Nanobody mutations against diaminobutyrate--2-oxoglutarate transaminase

The target is bacterial diaminobutyrate--2-oxoglutarate transaminase, or possibly one domain of it.

Target sequence: MAAGLATLRFIKEQELPERARLLGERLQHRLDALADRQDCIGDVRGLGLMVGVEIVDGREQPDRLGHIPASPRLAAQIQQECLKCGLILEVGGRHSSVIRFLPPLIITEEQVDEIIDRFSEAVQAAREALSC

Starting nanobody (VHH) binder, numbered sequentially along the chain: QVQLQESGGGLVQAGGSLRLSCAASGSISDAYLAGWYRQAPGKEREFVAAIKRHGITYYADSVKGRFTISRDNAKNTVYLQMNSLKPEDTAVYYCAVTDRGFSSETYWGQGTQVTVSS

Structure prediction before any mutation:
Amino acid sequence: MAAGLATLRFIKEQELPERARLLGERLQHRLDALADRQDCIGDVRGLGLMVGVEIVDGREQPDRLGHIPASPRLAAQIQQECLKCGLILEVGGRHSSVIRFLPPLIITEEQVDEIIDRFSEAVQAAREALSC
Amino acid sequence: QVQLQESGGGLVQAGGSLRLSCAASGSISDAYLAGWYRQAPGKEREFVAAIKRHGITYYADSVKGRFTISRDNAKNTVYLQMNSLKPEDTAVYYCAVTDRGFSSETYWGQGTQVTVSS
Repeated sequence: MAAGLATLRFIKEQELPERARLLGERLQHRLDALADRQDCIGDVRGLGLMVGVEIVDGREQPDRLGHIPASPRLAAQIQQECLKCGLILEVGGRHSSVIRFLPPLIITEEQVDEIIDRFSEAVQAAREALSC
Repeated sequence: QVQLQESGGGLVQAGGSLRLSCAASGSISDAYLAGWYRQAPGKEREFVAAIKRHGITYYADSVKGRFTISRDNAKNTVYLQMNSLKPEDTAVYYCAVTDRGFSSETYWGQGTQVTVSS
């Protein structure tokens, strides 16, 4: 009982739900900016700090259903490059092409920026490795 | 839900120009991808052009250099400027918007006829 109550007070005192929203918006904004520079980044979507990034074959035109084809091979390579630099991300989604970010609730803005910097480097390395 | 209304179609001479508009009932600033498809008689619907939320564009090879897609988020409208039209561009043109979200639903307009006479 006491440990649970202290946890609830910490959550309220740190305003963790609002913090998760603001940092999640920063993470999504930074990923959106990366999507402007990298045609292999498709949709960016999230709820708080739970953010997913779709990896697509940006050289392909949209299909008959209005979607750019998924690139599970590139998503897997990006995950491997992330691991090399200490960034552990999940790959999931219907086509195994969505990279998911689940940073801890106490993450700082600087740490969000560092995560994205490492992710951006991993994307570039993965594209070079696959010549795409 | 997004409702889409195309306009700007019609009859035009080969070599002419048309500008199609697609008005959305809701904000398209959240749309992941907006674009145009066309379907000629006896053919399957084919991709024409698309624009991502942040401005990257895609064009079918058959229209590159002749067609230009753009969007005006303040007006919730997607445009297709079609120049140097050819008879083979004759088709019903459909606006399509793919929203952001876990479902990634694509919404389609009713279509507008474009006829290019020789």

All structures and binding outcomes here are computed predictions, not laboratory measurements.

1. Is the Y58F variant predicted to bind the target more strongly than the starting design? Result: No, it appears comparable. In the binder's CDR2, phenylalanine rests against target P62 and I68 just as tyrosine does, which suggests that the ring matters more than the hydroxyl in this design. The starting design remains the running best.

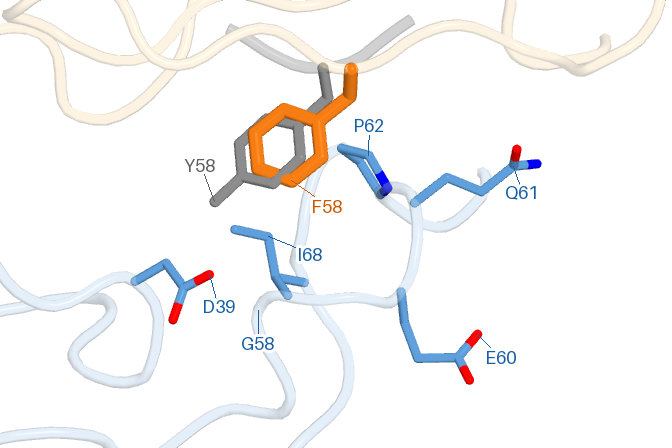
Binder mutation Y58F near target Q61, P62 and I68, with the old side chain gray, the new one orange and target residues blue. In every panel, a dashed line is a polar contact in that particular model; only those that persist from model to model count as bonds in the text.

2. How does the variant with L33N and T106E fare against the target compared with the running best? Result: It is predicted to fare worse. Binder L33 in CDR1 lies against target P62, and binder T106 in CDR3 hydrogen-bonds to the backbone of target L65. The variant cannot be placed reliably on the target, so its contacts are unknown. A polar asparagine may suit the proline ring poorly, but either mutation could be responsible, and neither is kept.

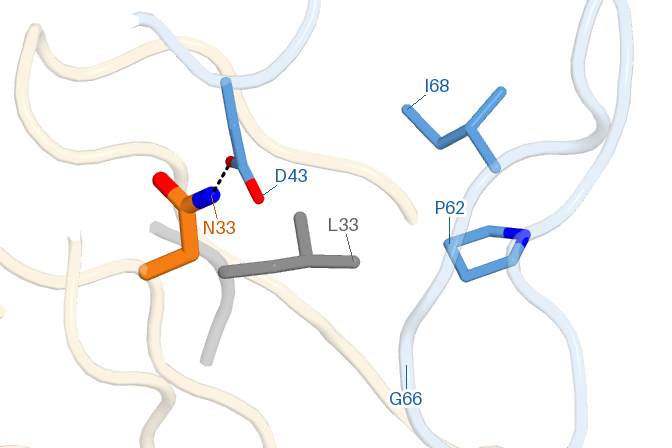
Binder mutation L33N, with target D43, P62, G66 and I68.

3. Does Y58Q give this binder better affinity for the target than the running best has? Result: No, poorer predicted affinity. The tyrosine ring that covers target P62 and I68 gives way to a flexible, polar side chain, and no dependable binding arrangement emerges. Since phenylalanine is tolerated, losing the aromatic surface is the likely cause. The binder keeps Y58.

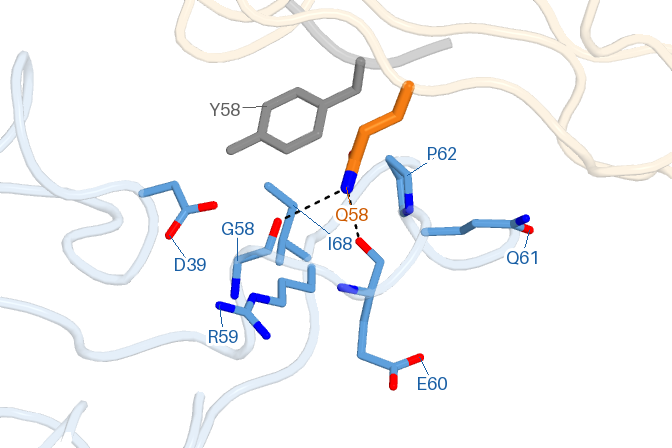
Binder mutation Y58Q beside target E60, Q61, P62 and I68.

4. What is the expected affinity change for the variant with Y59K and F102L? Result: None to speak of. Binder position 59 in CDR2 only grazes target Q61, whether it is tyrosine or lysine. Likewise, binder position 102 in CDR3 only brushes target R45 as either phenylalanine or leucine. Such marginal contacts probably contribute little, and neither mutation is carried forward.

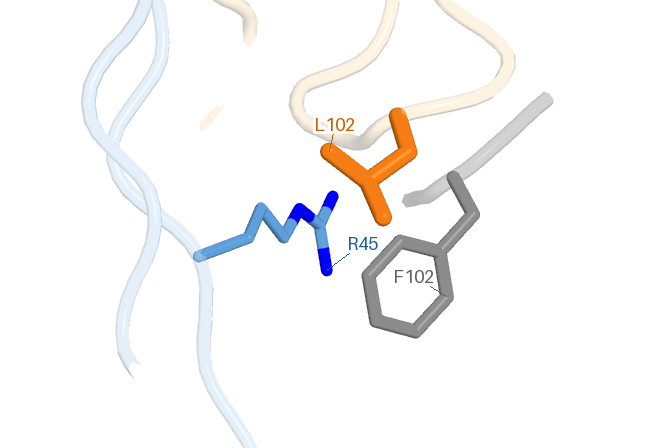
Binder mutation F102L next to target R45.

5. Is binding to the target worse or better with L33V and R53Y? Result: Worse, according to the prediction. In the running best, L33 meets target P62, and R53 in CDR2 forms a salt bridge with target D32. Valine has a shorter reach than leucine, and tyrosine lacks arginine's positive charge. Either loss could matter, but the variant's placement is too uncertain to show new contacts. Both mutations are dropped.

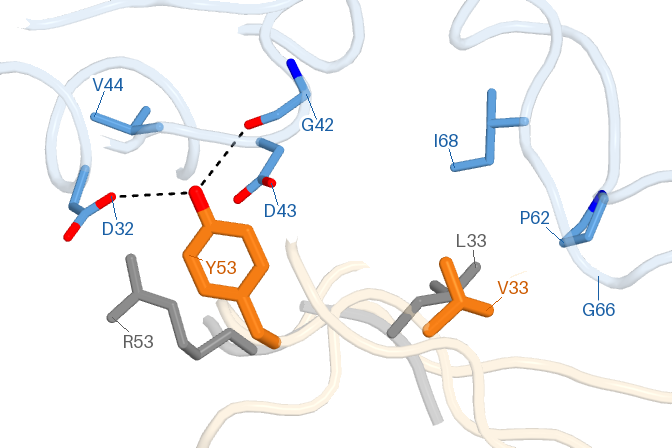
Binder mutations L33V and R53Y, with target D32, D43, P62 and I68.

6. Would the variant with F102R and T106Y bind the target better or worse than the running best? Result: Worse, as modelled. Binder F102 lightly touches target R45, so an arginine there might be repelled. A bulky tyrosine might also fail to reproduce the hydrogen bond from binder T106 to the backbone of target L65. With no trustworthy structure for the variant, both ideas remain conjecture, and the running best stands.

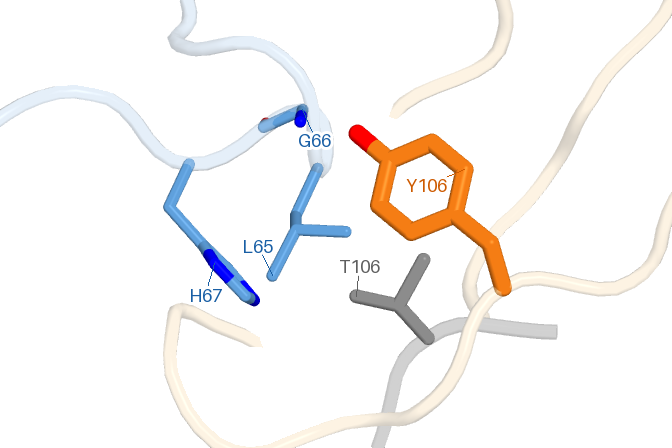
Binder mutation T106Y alongside target L65, G66 and H67.

7. Is the I56P variant predicted to bind the target more strongly? Result: No, it appears comparable. Binder I56 in CDR2 leans on target D39, whereas proline leans on nearby target D36. One packing contact seems to substitute for the other, with no evident cost from proline's rigid backbone. The binder retains I56.

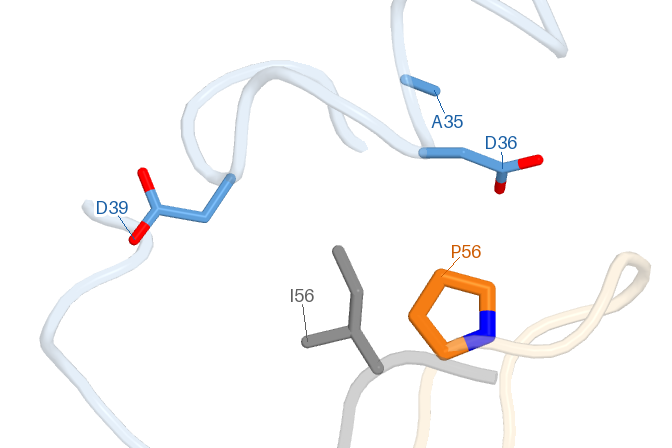
Binder mutation I56P near target A35, D36 and D39.

8. How does the variant with K52R and R100L fare compared with the running best? Result: It is predicted to fare far better. Binder K52 in CDR2 hydrogen-bonds to the backbone of target I41. Arginine preserves that bond and also lies against target D39 and bonds to its backbone, plausibly because its broad guanidinium group can serve several carbonyls. In CDR3, binder R100 gives up a salt bridge with target D43 and a bond to the backbone of target V44, and leucine finds no lasting partner. Elsewhere, binder R53 gains a salt bridge with target D43, while binder A50 and Y58 gain packing against target P62 and E60, respectively. Neither mutation can take the credit alone, and the pair becomes the running best.

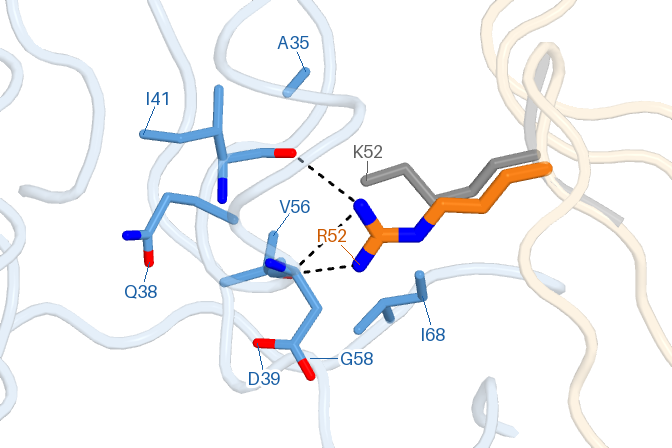
Binder mutation K52R, with target Q38, D39, I41 and I68.

9. Do H54N and L100S give this binder better affinity than the running best has? Result: Yes, better predicted affinity. Binder H54 in CDR2 touches target D36 and hydrogen-bonds to it; asparagine stays against that residue but bonds to its backbone. Binder S100 uses its own backbone to bond to target D43, where leucine has no steady contact. Binder R53 trades its salt bridges with target D32 and D43 for one with D36 and packing against D32. Binder Y58 gains contact with target Q61, while binder T98 loses contact with target H67. Small polar residues may suit this acidic surface, though their separate effects are unknown. Both join the running best.

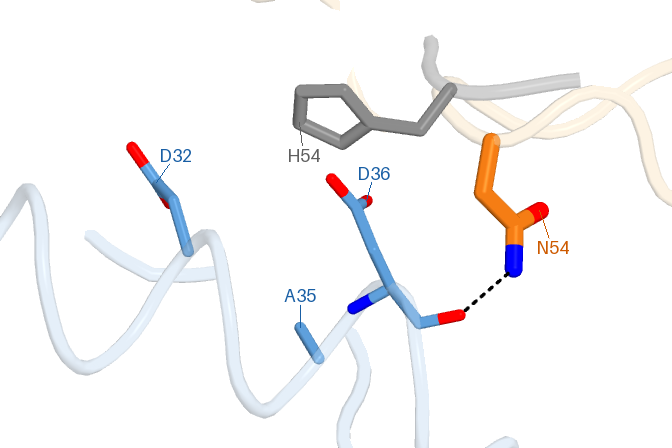
Binder mutation H54N beside target D32, A35 and D36.

10. What is the expected affinity change for the D30S variant? Result: None to speak of. Neither aspartate nor serine at this CDR1 position engages the target consistently, which probably explains the tolerance. Binder R53 regains a salt bridge with target D32 without evident benefit, and the mutation is not kept.

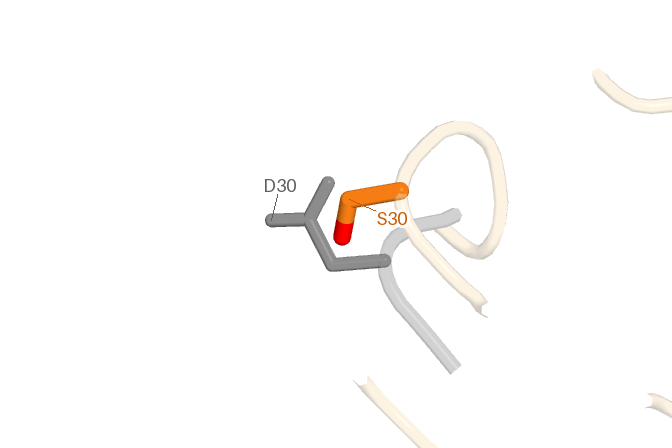
Binder mutation D30S, with no target residue close enough to be drawn.

11. Is binding to the target worse or better with F102Y and E105L? Result: Far worse, according to the prediction. Binder position 102 shifts from grazing target R100 to grazing target R45. Binder E105 in CDR3 has no stable partner, whereas leucine settles against target L65 and G66, with a backbone-to-backbone hydrogen bond to L65. Other contacts appear too, but binder L33 leaves target I68, binder R53 stops packing against target D32, and binder N54 loses its bond to the backbone of target D36. The new CDR3 contacts may come at the expense of more valuable ones in CDR1 and CDR2. The mutations' effects cannot be separated, and both are dropped.

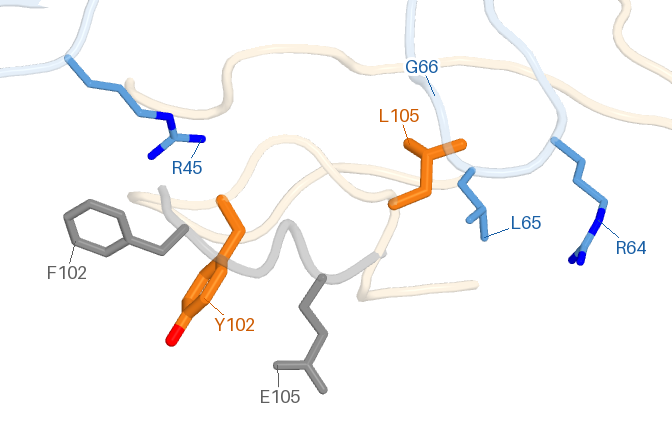
Binder mutations F102Y and E105L, with the old binder laid onto the new pose, near target R45, R64, L65 and G66.

12. Would the Y58T variant bind the target better or worse than the running best? Result: Worse, as modelled. Binder Y58 now spans target E60, Q61, P62 and I68 and hydrogen-bonds to the backbone of target G58. Threonine reaches only Q61 and P62. Despite some gains elsewhere, binder R53 and N54 also lose their bonds to target D36. As with Y58Q, the likely lesson is that this target loop favors a broad aromatic ring, and Y58 stays.

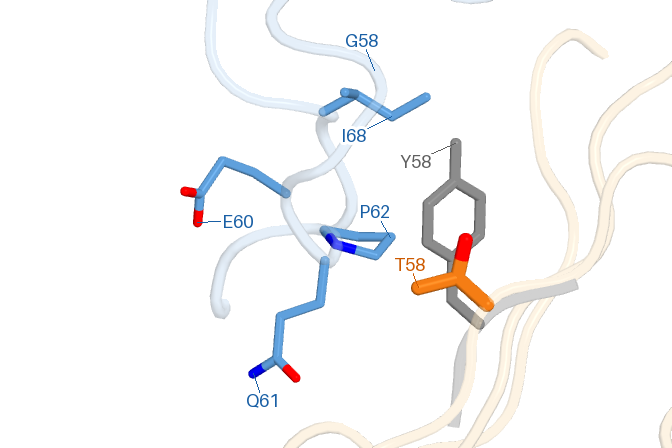
Binder mutation Y58T, with target G58, E60, Q61, P62 and I68.

13. Is the S103T variant predicted to bind the target more strongly? Result: No, it appears comparable. This CDR3 position makes no persistent contact with the target as either serine or threonine, so the added methyl group seems to have nothing to act on. The running best is unchanged.

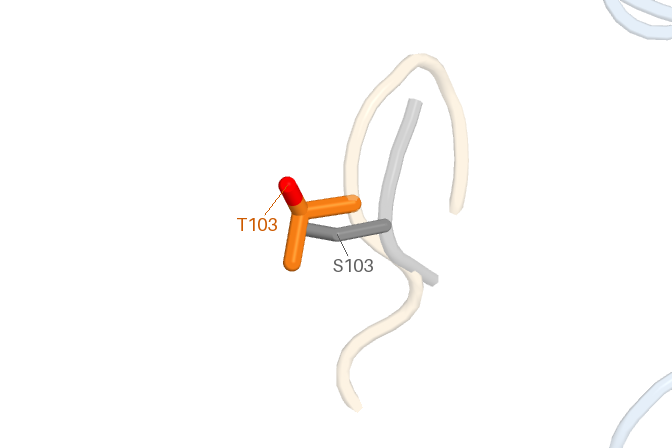
Binder mutation S103T, with no target residue near enough to show.

14. How does the D99E variant fare compared with the running best? Result: It is predicted to fare about equally. Binder D99 in CDR3 holds a negative charge close to the similarly charged target D43. Glutamate makes a backbone hydrogen bond to target R45 but is still negative. Gains elsewhere, such as a bond from binder Y32 to target E54, may be offset by losses, such as the packing of binder A50 against target P62. The mutation is not carried forward.

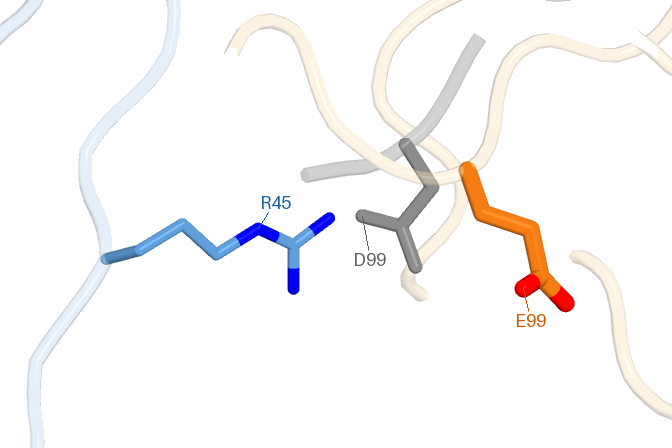
Binder mutation D99E next to target R45.

15. Does L33A give this binder better affinity than the running best has? Result: No, far poorer predicted affinity. Binder L33 nestles against target P62 and I68, and with alanine no reliable complex is predicted. A methyl group is probably too short to reach this nonpolar patch. This single mutation shows the leucine's importance, which the paired L33N and L33V variants can only suggest. The binder keeps L33.

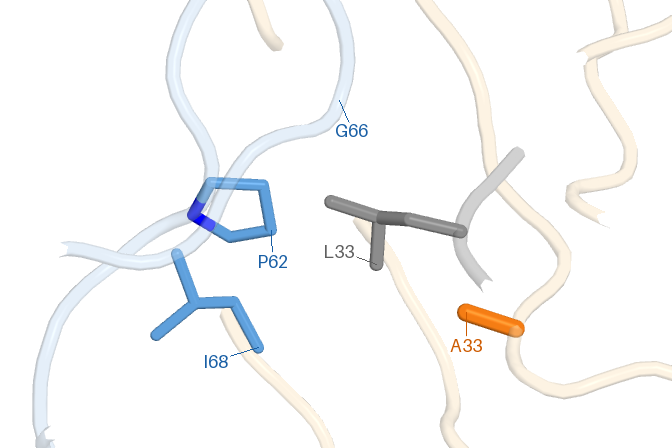
Binder mutation L33A near target P62, G66 and I68.

16. What is the expected affinity change for the variant with R52V and G101Q? Result: A large decrease. Binder R52 hydrogen-bonds to the backbones of target D39 and I41, whereas valine merely skims target I68. In CDR3, binder Q101 retains glycine's backbone bond to target D43 and adds contacts with target E54, H67 and I68. Meanwhile, binder R53 leaves target D32 and D36 for D43, coming near the positive charge of target R45. Losing the R52 bonds is a plausible cause, but the larger residue at binder position 101 could also shift the fit. Neither mutation is kept.

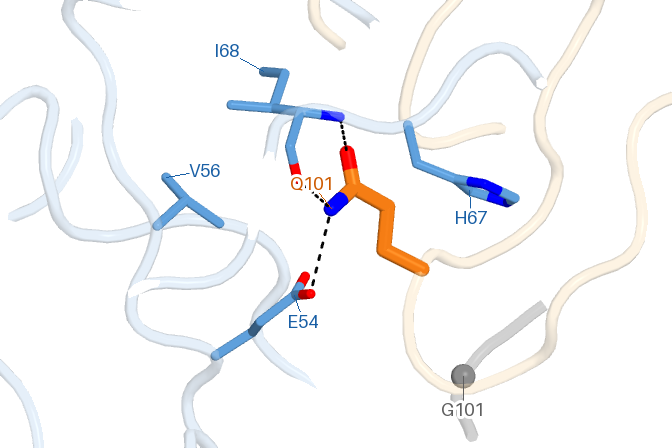
Binder mutation G101Q, with the old binder laid onto the new pose, near target E54, V56, H67 and I68.

17. Is binding to the target worse or better with D99M? Result: Better, according to the prediction. Binder D99 sits near the negative charge of target D43, while neutral methionine makes only a glancing contact there. Since the still-acidic D99E brings no gain, relief of charge repulsion is a likelier explanation than new packing. D99M joins the running best.

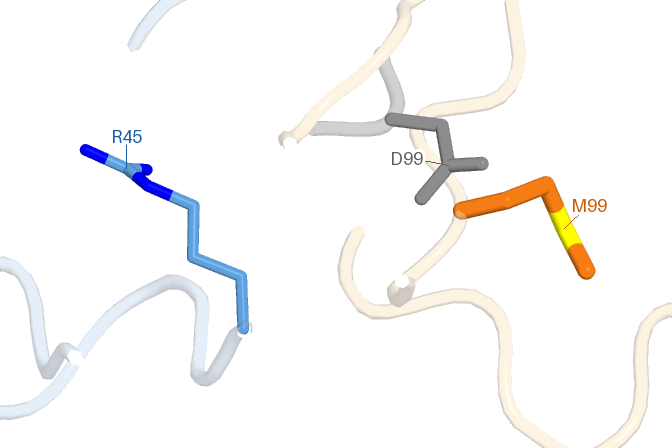
Binder mutation D99M beside target R45.

The overall best design carries K52R, H54N, D99M and R100S, the last reached by way of leucine. It is predicted to bind far better than the starting design, and its interface is modelled with confidence.

Final binder sequence: QVQLQESGGGLVQAGGSLRLSCAASGSISDAYLAGWYRQAPGKEREFVAAIRRNGITYYADSVKGRFTISRDNAKNTVYLQMNSLKPEDTAVYYCAVTMSGFSSETYWGQGTQVTVSS

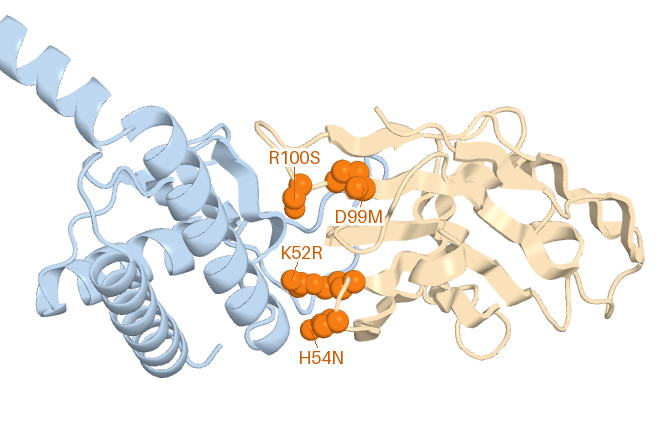
The whole final complex, with the target pale blue, the binder pale orange and the side chains that differ from the start as orange spheres.

Against this target, the predictions favor substantial nonpolar side chains over the loop containing P62 and I68. The binder supplies leucine at 33 and an aromatic ring at 58, supported by its F47 and A50. Binder framework residues also hold this loop: Y37 lies against target R64 and G66, E44 forms a salt bridge with target R64, and W108 meets target L65.

Along target D32 to I41, the predictions favor hydrogen-bond donors and positive charge in CDR2. Binder R52 reaches the backbones of target D39 and I41, binder R53 pairs with target D32 and D36, and binder N54 bonds to the backbone of target D36, although each position is tested only alongside another mutation. Near target D43, they favor an uncharged residue at binder position 99, with a small polar serine at 100 in the best design.

The predictions argue against shrinking binder L33, removing the ring at 58 or leaving an acid at 99. Less certainly, they argue against giving up the arginines at 52 and 53 for uncharged residues, or replacing T106. The single mutations tried at binder positions 30, 56 and 103 make little difference, and extra CDR3 contacts appear to be a poor trade when established CDR1 or CDR2 contacts are lost with them.